# Reshaping an Antibody Interface on a DUF4377 Domain-Containing Protein

The target is a DUF4377 domain-containing protein from Winogradskyella.

Target sequence: MKALFIAIFVGFSLLQEPEVFTLEATFIEYEDETFYFEDKDEKQYAFSSQNEVSKNQFDLTKGDFANKKFKIKYVVETEMDDDDEEYEVFKIISLELLK

Starting antibody, with each chain numbered sequentially from its own first residue: VH: DVQLKQSGPGLVQPSQSLSITCTVSGFSLSKVDMHWVRQSPGKGLEWLGVINHAGKTYYNAAFISRLTISKDNSKSQVFFKMNSLQANDTGIYYCGRSDSDYAIYYWGQGTSVTVSS VL: DIQMTQTTSSLSASLGDRVTISCRASQDVREFLNWYQQKPDGTVKLLIYYTDILNSGVPSRFSGSGSGTDYSLTISNLEQEDIATYFCQQSVKVPFTFGGGTKLEIK

This is the structural model for those sequences.
């Protein structure tokens, strides 16, 4: 029988290893601090932010990019809500405008 | 414009504590991650730790027993405190800003720290 | 800890040259590889993140490539302002370690 108990330490934090995901999708709208995209199969994606580089190239908050298709690179991070429950957020780190 | 301005002492006696304040402008500390990195002749660039947008801290294990990183979002200040300095802690200490990708987009001007007898 | 190795510590080149700086990781960093430029006055700038994405305002003569454990920074038309020390850094796993740097000088 394997008895494993990793010490739980007050103030100890573990940073999960990151991963980058790629998506081709059409920008729909920015609403309620959320960036909405839709892929070719009509699946919707909601992003919470753009990094500085992607915003400098294509500031999606300005509203002029509706119905433009992008190649998107993004990360998924875990955040905490007001009830200390974890949820995932999707954050854009690169945008490339497609035809 | 984004700015990171560092303060703190330049000369520290052995066994003393080092405190550096990084005062930022042009962005909100609640939206970014703030790193500390030092540079020394013997060890080059060393990553020391980060305080993320939510206030959680992650440290280089080699420093965790004597390093504290904290911030005050309302004052736009990040605080670095390292205890028990020795001669090999001599170097230049930087604060730096990253987004969710942990690339450090902006660096402070650096704080030169000399630990002498 | 992931060790980052820049085998070439110093490099001399002529204006207009194409220069390649190498960086090797002790284990797979899954393209979480950043490049920084430190000018002689000590100022540090991010050039490239996630292997090949240029930071805002970085000239297009800079490019990055690589995968797994082997990564490169290329400068395709060396200019006087490129006199600096170049550092790689992995950002996959804490501590986010740096390479030893490559100092670039112009003949």
């Amino acid at each position: 029988m394997k008895a494993l108990f990793i010490a739980i330490f007050v103030g100890f934090s573990l940073l999960q290893e990151p991963e980058v995901f790629t998506l081709e999708a059409t920008f729909i709208e920015y609403e309620d601090e959320t960036f909405y995209f839709e892929d070719k199969d009509e699946k919707q994606y909601a992003f919470s932010s753009q990094n500085e580089v992607s915003k400098n190239q294509f500031d999606l908050t300005k509203g002029d990019f509706a119905n433009k298709k992008f190649k998107i690179k993004y990360v998924v991070e875990t955040e905490m809500d007001d009830d200390d429950e974890e949820y995932e957020v999707f954050k854009i780190i690169s945008l490339e405008l497609l035809k | 414009d984004v700015q990171l301005k560092q303060s703190g002492p330049g000369l520290v006696q052995p066994s003393q504590s080092l405190s550096i304040t990084c005062t930022v402008s042009g962005f909100s500390l609640s939206k970014v991650d703030m790193h500390w990195v030092r540079q020394s002749p013997g060890k080059g660039l060393e990553w020391l730790g980060v305080i993320n947008h939510a206030g959680k801290t992650y440290y280089n294990a080699a420093f965790i027993s004597r390093l504290t990183i904290s911030k005050d979002n309302s004052k736009s200040q990040v605080f670095f405190k390292m205890n028990s300095l020795q001669a090999n802690d001599t170097g230049i200490y930087y604060c730096g800003r990253s987004d969710s990708d942990y690339a450090i987009y902006y660096w402070g001007q650096g704080t030169s720290v000399t630990v002498s007898s | 800890d992931i060790q980052m190795t820049q085998t070439t510590s110093s490099l001399s080149a002529s204006l207009g040259d194409r220069v390649t700086i190498s960086c090797r990781a002790s284990q797979d960093v899954r393209e979480f590889l950043n490049w920084y430029q430190q000018k002689p006055d000590g100022t540090v700038k991010l050039l490239i993140y996630y292997t090949d994405i240029l930071n805002s305002g970085v000239p297009s003569r800079f490019s990055g490539s690589g995968s797994g454990t082997d990564y490169s920074l290329t400068i395709s038309n060396l200019e006087q302002e490129d006199i600096a020390t170049y550092f790689c850094q992995q950002s996959v796993k804490v501590p986010f370690t740096f390479g030893g740097g490559t100092k670039l000088e112009i003949k």

Nothing here was measured in a laboratory: the structures are computed, and each effect is judged by how favorably a structure prediction model rates the modelled interface.

## Light-Chain Loops CDR-L2 and CDR-L3

The first design has proline in place of light-chain Tyr50. This residue sits in CDR-L2, one of the light chain's binding loops, where its aromatic ring packs against the target's Val20. Binding affinity following this change is predicted to turn out far lower, so the starting antibody remains the working design. The model no longer places the binder on the target with confidence, which leaves no new contacts to read. Proline is smaller and more rigid than tyrosine and has no aromatic ring, which may be why it fails to fill this place.

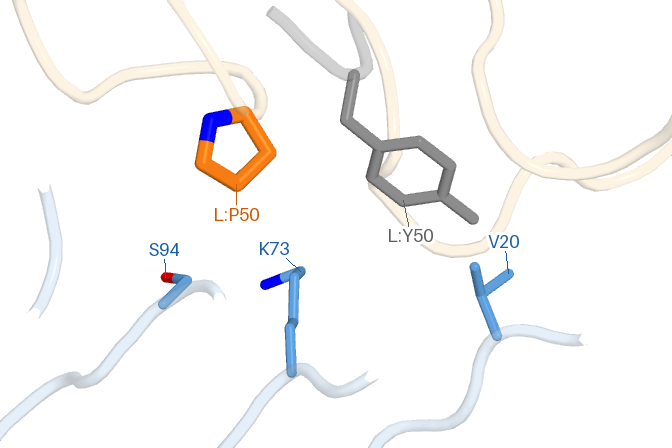
Proline in place of light-chain Tyr50, with the target's Val20, Lys73 and Ser94; the old side chain is gray, the new one orange and the target's residues blue. Each close-up shows one of several predicted models, with close polar atoms joined by dashes; some don't hold up in repeat predictions, and the text doesn't count them.

The next design carries two changes: histidine in place of light-chain Leu54, in CDR-L2, and arginine in place of light-chain Ser91, in CDR-L3. Leu54 only grazes the target's Val53, and Ser91 only grazes the target's Pro18. Carrying both changes, the antibody is predicted to be no different a binder from the working design, which stays as it is. The two new side chains touch the target as lightly as the old ones did. Nearby, light-chain Val92 now packs on the target's Glu17 and light-chain Lys93 forms a salt bridge with it, yet these additions bring no predicted gain.

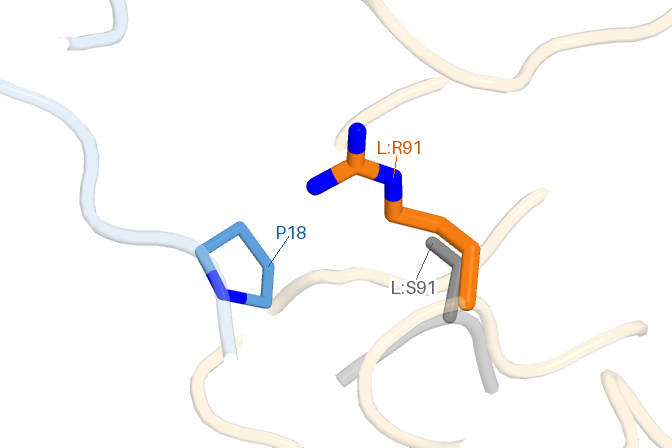
Arginine in place of light-chain Ser91, with the target's Pro18.

Another design puts phenylalanine in place of light-chain Val92, a CDR-L3 residue in slight contact with the target's Glu17 and Pro18. For binding to the target, the change is predicted to be neutral, and it is not kept. Phe92 packs on both target residues, and its backbone hydrogen-bonds with Glu17. Meanwhile light-chain Arg30 loses its salt bridge with Glu17 and its hydrogen bond to the backbone of Pro18. The gains and losses may simply offset one another.

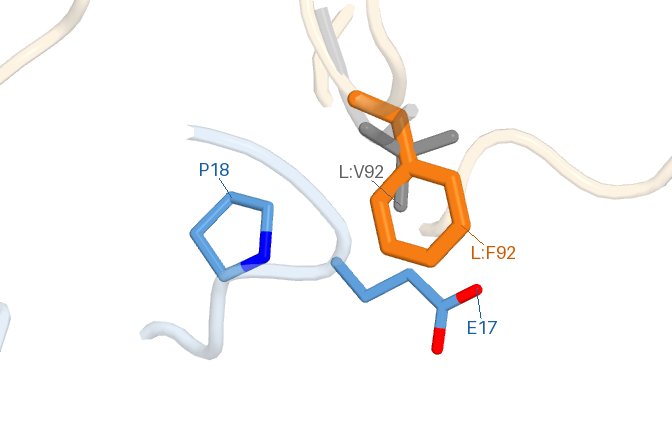
Phenylalanine in place of light-chain Val92, with the target's Glu17 and Pro18.

## Heavy-Chain CDR-H3 and the Light-Chain Residues Beside It

Here glutamate stands in place of heavy-chain Tyr102, in CDR-H3. The tyrosine makes no steady contact with the target in the working design. The model suggests that the change leaves affinity for the target lower than before, so Tyr102 is retained. Glu102 makes no steady contact either, and the light chain even gains some: Asp52 forms a salt bridge with the target's Lys73, Ile53 packs on Ser94 and Val92 packs on Pro18. The contacts do not explain the loss, though an extra negative charge facing a target rich in acidic residues may contribute.

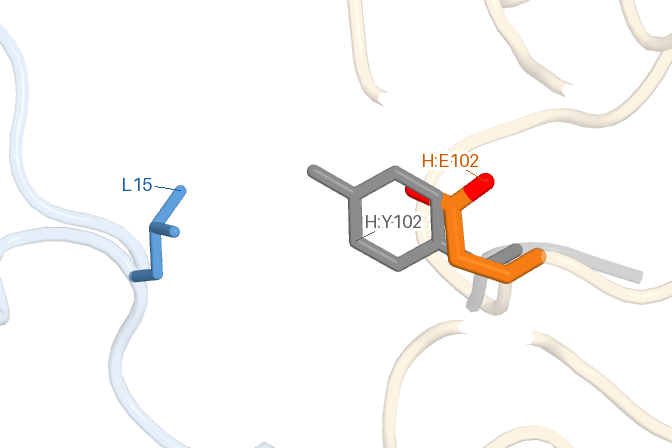
Glutamate in place of heavy-chain Tyr102, with the target's Leu15.

Two light-chain changes come together next: leucine in place of Arg30, in CDR-L1, and phenylalanine in place of Tyr49, a framework residue. Arg30 forms a salt bridge with the target's Glu17 and a hydrogen bond to the backbone of Pro18. Tyr49 hydrogen-bonds to Asn51 and to the backbone of Ile93, and packs on Val53. Within the binder, this pair of changes is predicted to decrease affinity for the target greatly, and neither is carried forward. Confidence in the binding position is lost. Leucine cannot supply arginine's positive charge, and phenylalanine lacks tyrosine's hydroxyl, but the pair does not show which loss matters more.

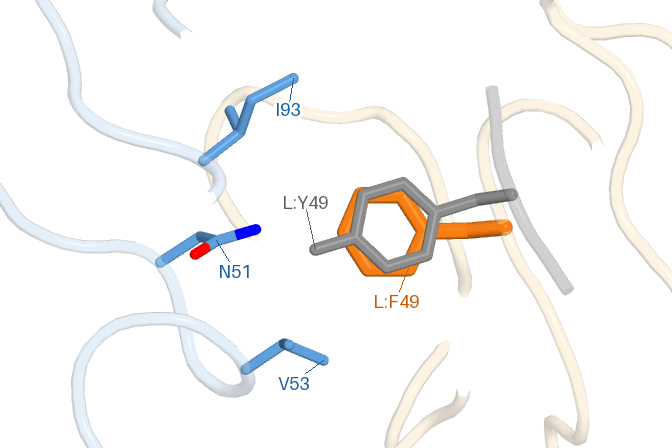
Phenylalanine in place of light-chain Tyr49, with the target's Asn51, Val53 and Ile93.

The following design has serine in place of light-chain Tyr49 alone, with Arg30 intact. The tyrosine's contacts with the target's Asn51, Val53 and Ile93 are those just described. Binding affinity following this change is expected to be lower, and Tyr49 stays. Ser49 keeps no steady contact with the target. Light-chain Asp52 gains a salt bridge with Lys73, and Ile53 packs on Ser94, but neither appears to make up the difference. Serine is probably too small to replace the tyrosine's packing.

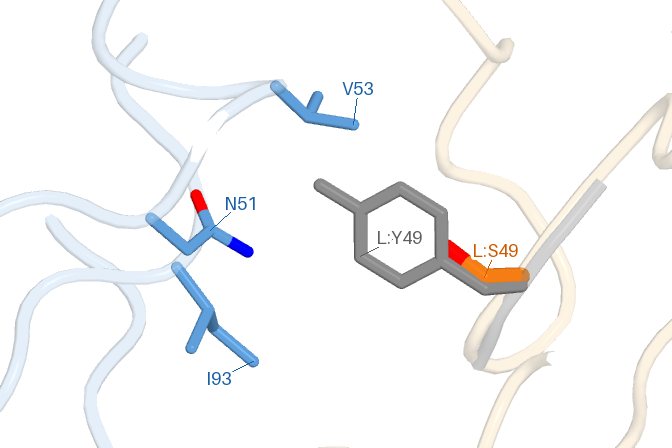
Serine in place of light-chain Tyr49, with the target's Asn51, Val53 and Ile93.

## CDR-L2 and CDR-H3 Across the Strands

Leucine now takes the place of light-chain Tyr50, the residue that packs on the target's Val20. Carrying this change, the antibody is probably no different a binder from the working design, by the model's estimate, and the tyrosine is kept. Leu50 packs on both Val20 and Ile93. A sizeable greasy side chain seems able to serve here without an aromatic ring.

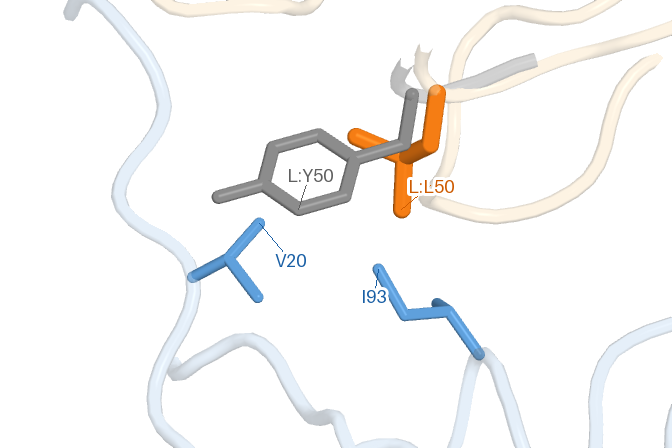
Leucine in place of light-chain Tyr50, with the target's Val20 and Ile93.

Next, serine in place of heavy-chain Asp101, in CDR-H3, is combined with phenylalanine in place of light-chain Tyr50. Asp101 packs on the target's Ile93, and Tyr50 on Val20. For binding to the target, the combination is predicted to be neutral, and the working design is unchanged. Both new residues keep the packing of the old ones. The crowding of like charges between heavy-chain Asp99 and the target's Glu52 disappears, but so does the salt bridge from light-chain Arg30 to Glu17. The result hints that Tyr50's hydroxyl matters little, though a paired test cannot prove it.

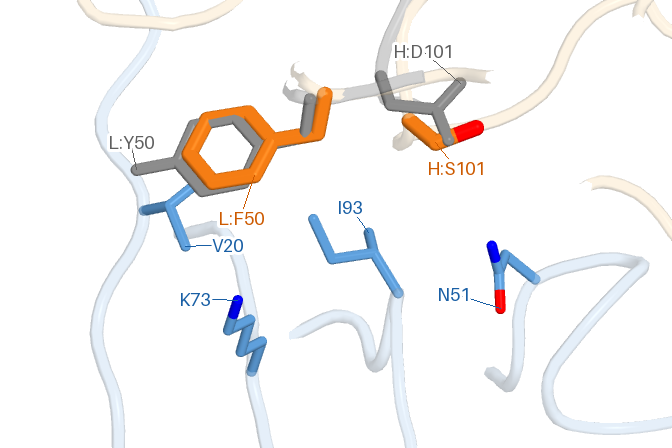
Serine in place of heavy-chain Asp101 and phenylalanine in place of light-chain Tyr50, with the target's Val20, Asn51, Lys73 and Ile93.

Another pair joins alanine in place of heavy-chain Ser100, in CDR-H3, to proline in place of light-chain Leu54, in CDR-L2. Ser100 hydrogen-bonds to the target's Glu77 and packs on Lys91, while Leu54 merely grazes Val53. The model suggests that the two changes leave affinity for the target higher than before, and both are carried forward into a new working design. Ala100 still packs on Lys91 but gives up the hydrogen bond to Glu77, and Pro54 touches Val53 as lightly as leucine did. The contacts do not account for the gain, and it cannot be assigned to either change.

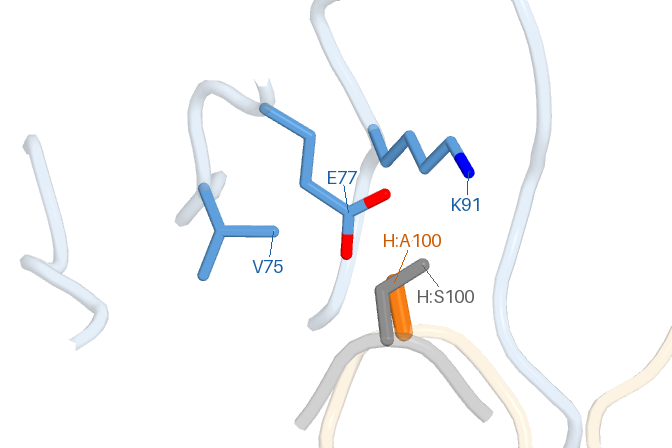
Alanine in place of heavy-chain Ser100, with the target's Val75, Glu77 and Lys91.

## From CDR-L1 to CDR-H1

On this new background, aspartate in place of light-chain Arg30 is paired with isoleucine in place of light-chain Tyr50. Arg30 holds the target's Glu17 by a salt bridge and hydrogen-bonds to the backbone of Pro18; Tyr50 packs on Val20. Within the binder, these changes are predicted to decrease affinity for the target sharply, and both are dropped. The model finds no binding position it trusts. Aspartate would set a negative charge where a positive one had faced Glu17, a likely penalty, although isoleucine's share remains unknown.

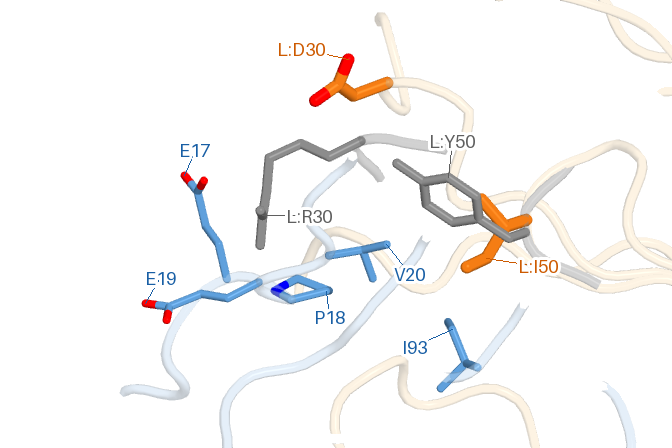
Aspartate in place of light-chain Arg30 and isoleucine in place of light-chain Tyr50, with the target's Glu17, Pro18, Glu19, Val20 and Ile93.

The next design has tyrosine in place of heavy-chain Asp33, in CDR-H1. The aspartate makes no steady contact with the target. Binding affinity following this change is predicted to turn out higher, and Tyr33 joins the working design. It hydrogen-bonds to the target's Glu77 and Lys91 and packs on Glu77. A plausible reason is that a neutral side chain able to both pack and hydrogen-bond suits this acidic neighborhood better than another acid.

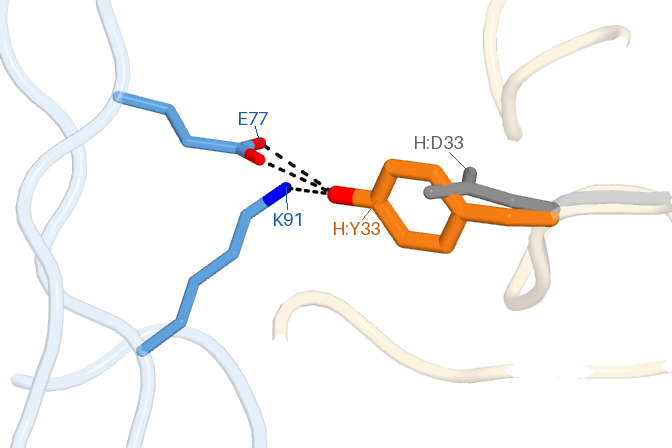
Tyrosine in place of heavy-chain Asp33, with the target's Glu77 and Lys91.

## Aromatic Positions Around the Interface

Tryptophan now stands in place of light-chain Tyr50, which still packs on the target's Val20. Carrying this change, the antibody is probably a far weaker binder than the working design, according to the model, and Tyr50 is restored. Trp50 packs on Val20 and also on Lys73, while light-chain Ser56 loses its packing on Asn56. Those contacts alone hardly explain so large a drop; the bulk of tryptophan may be more than this site accommodates.

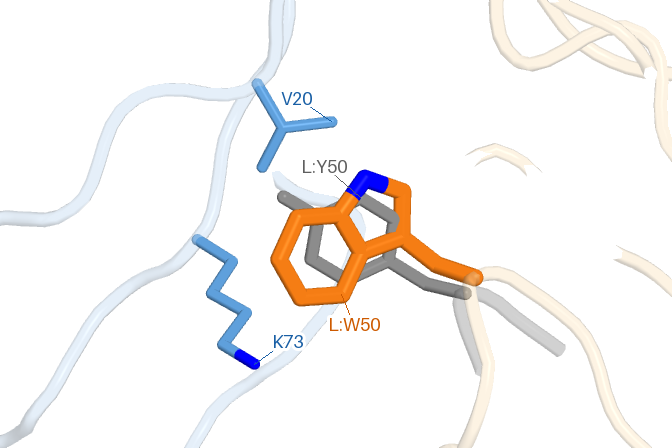
Tryptophan in place of light-chain Tyr50, with the target's Val20 and Lys73.

A further design combines leucine in place of heavy-chain Lys56, in CDR-H2, with asparagine in place of heavy-chain Tyr105, in CDR-H3. Lys56 just reaches the target's Ser13. Tyr105 hydrogen-bonds to Asn51 and packs on Glu52 and Val53. For binding to the target, the pair is predicted to be strongly detrimental, and it is set aside. Neither new residue makes steady contact. Elsewhere on the heavy chain, Lys31 trades its salt bridge with Glu33 for one with Glu79, His53 moves from Glu79 to pack on Thr78 and hydrogen-bond to its backbone, and Tyr33 loses its hydrogen bond to Lys91. The missing aromatic packing of Tyr105 is a likely contributor, but the pair leaves the shares unsettled.

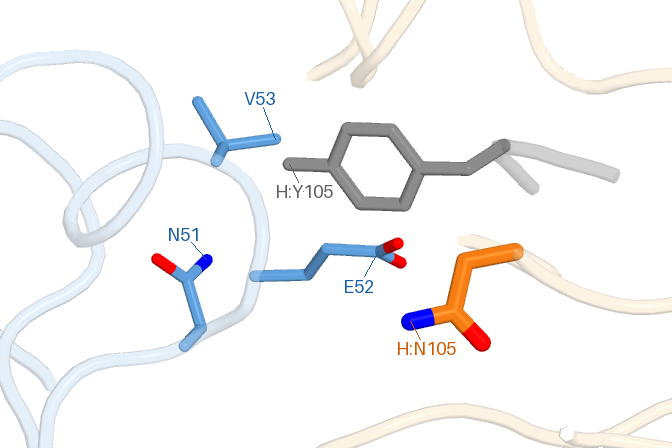
Asparagine in place of heavy-chain Tyr105, with the target's Asn51, Glu52 and Val53.

Two heavy-chain tyrosines change in the following design: phenylalanine in place of Tyr33, in CDR-H1, and serine in place of Tyr58, in CDR-H2. Tyr33 hydrogen-bonds to the target's Glu77 and Lys91 and packs on Glu77, while Tyr58 packs on Ser13, Leu14 and Leu15. The model suggests that this pair leaves affinity for the target far lower than before, and both tyrosines stay. Phe33 only skims Glu77, and Ser58 has no steady contact. The salt bridge between heavy-chain Lys31 and Glu33 and the packing of heavy-chain Ala100 on Lys91 are also lost. Phenylalanine lacks a hydroxyl and serine lacks bulk, so either change could plausibly do harm.

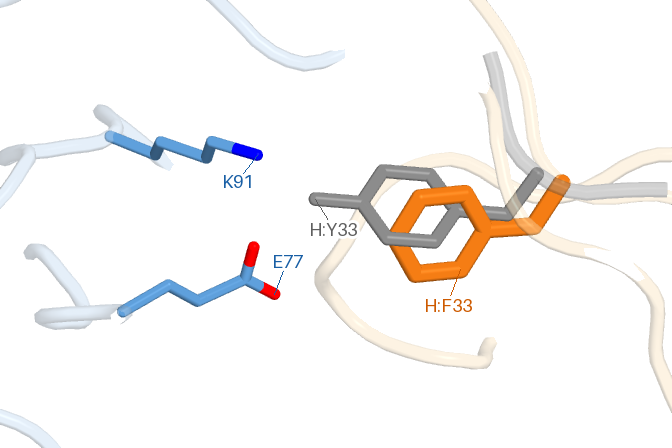
Phenylalanine in place of heavy-chain Tyr33, with the target's Glu77 and Lys91.

Glutamate in place of heavy-chain Tyr102 is tested again, now with tryptophan in place of light-chain Val92. In the current working design Tyr102 packs on the target's Leu15, and Val92 lightly touches Glu17 and Pro18. Within the binder, the two changes are predicted to decrease affinity for the target severely, and neither is kept. The model has no trustworthy placement for the antibody. Exchanging an aromatic ring for a charge beside greasy Leu15 is a probable cost, while tryptophan's part cannot be separated.

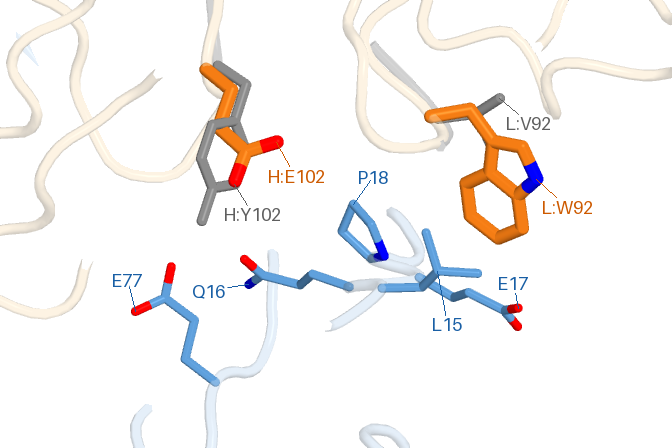
Glutamate in place of heavy-chain Tyr102 and tryptophan in place of light-chain Val92, with the target's Leu15, Gln16, Glu17, Pro18 and Glu77.

## The Best Design and What This Target Wants

The best design overall carries heavy-chain Ala100 and Tyr33 and light-chain Pro54, and is predicted to bind far more strongly than the starting antibody.

Final antibody sequence: VH: DVQLKQSGPGLVQPSQSLSITCTVSGFSLSKVYMHWVRQSPGKGLEWLGVINHAGKTYYNAAFISRLTISKDNSKSQVFFKMNSLQANDTGIYYCGRSDADYAIYYWGQGTSVTVSS VL: DIQMTQTTSSLSASLGDRVTISCRASQDVREFLNWYQQKPDGTVKLLIYYTDIPNSGVPSRFSGSGSGTDYSLTISNLEQEDIATYFCQQSVKVPFTFGGGTKLEIK

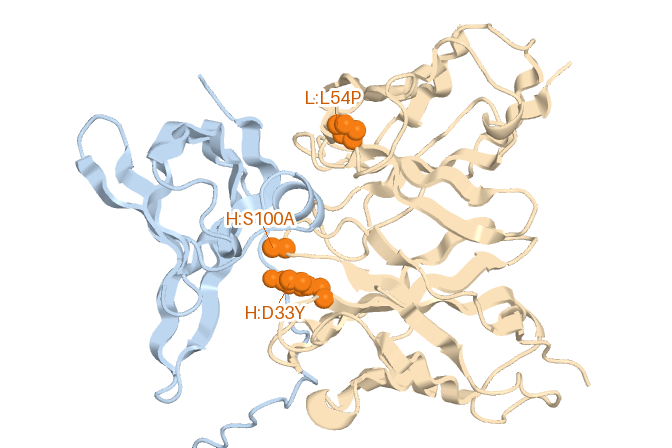
The whole final complex, with the target pale blue, the binder pale orange and the side chains that differ from the start as orange spheres.

The predictions favor a binder that meets this target with well-placed aromatic residues, mostly tyrosines. The clearest case is heavy-chain position 33, where tyrosine in place of aspartate raises predicted affinity by itself and reaches the target's Glu77 and Lys91. Light-chain Tyr49, against Asn51, Val53 and Ile93, is also worth keeping, since serine alone weakens the prediction. Heavy-chain Tyr105 and Tyr58 appear to play similar roles near Val53 and Leu15, but each was changed only alongside another residue.

Light-chain position 50, facing Val20, calls for a greasy side chain of the right size. Leucine is tolerated, and phenylalanine seems to be, whereas proline and tryptophan are both strongly disfavored. Isoleucine remains unresolved because it arrived with a charge reversal at Arg30.

Charge deserves equal care. The predictions favor keeping a positive residue at light-chain position 30, near Glu17, though both replacements there came with other changes, and two designs lost its salt bridge without any predicted penalty. Glutamate at heavy-chain position 102 is best avoided: it lowers predicted affinity alone, and again in company.

Alanine at heavy-chain position 100 and proline at light-chain position 54 are favored as a pair, with their separate shares unknown. Finally, added contacts are not a goal in themselves, since several designs gained them with no predicted benefit.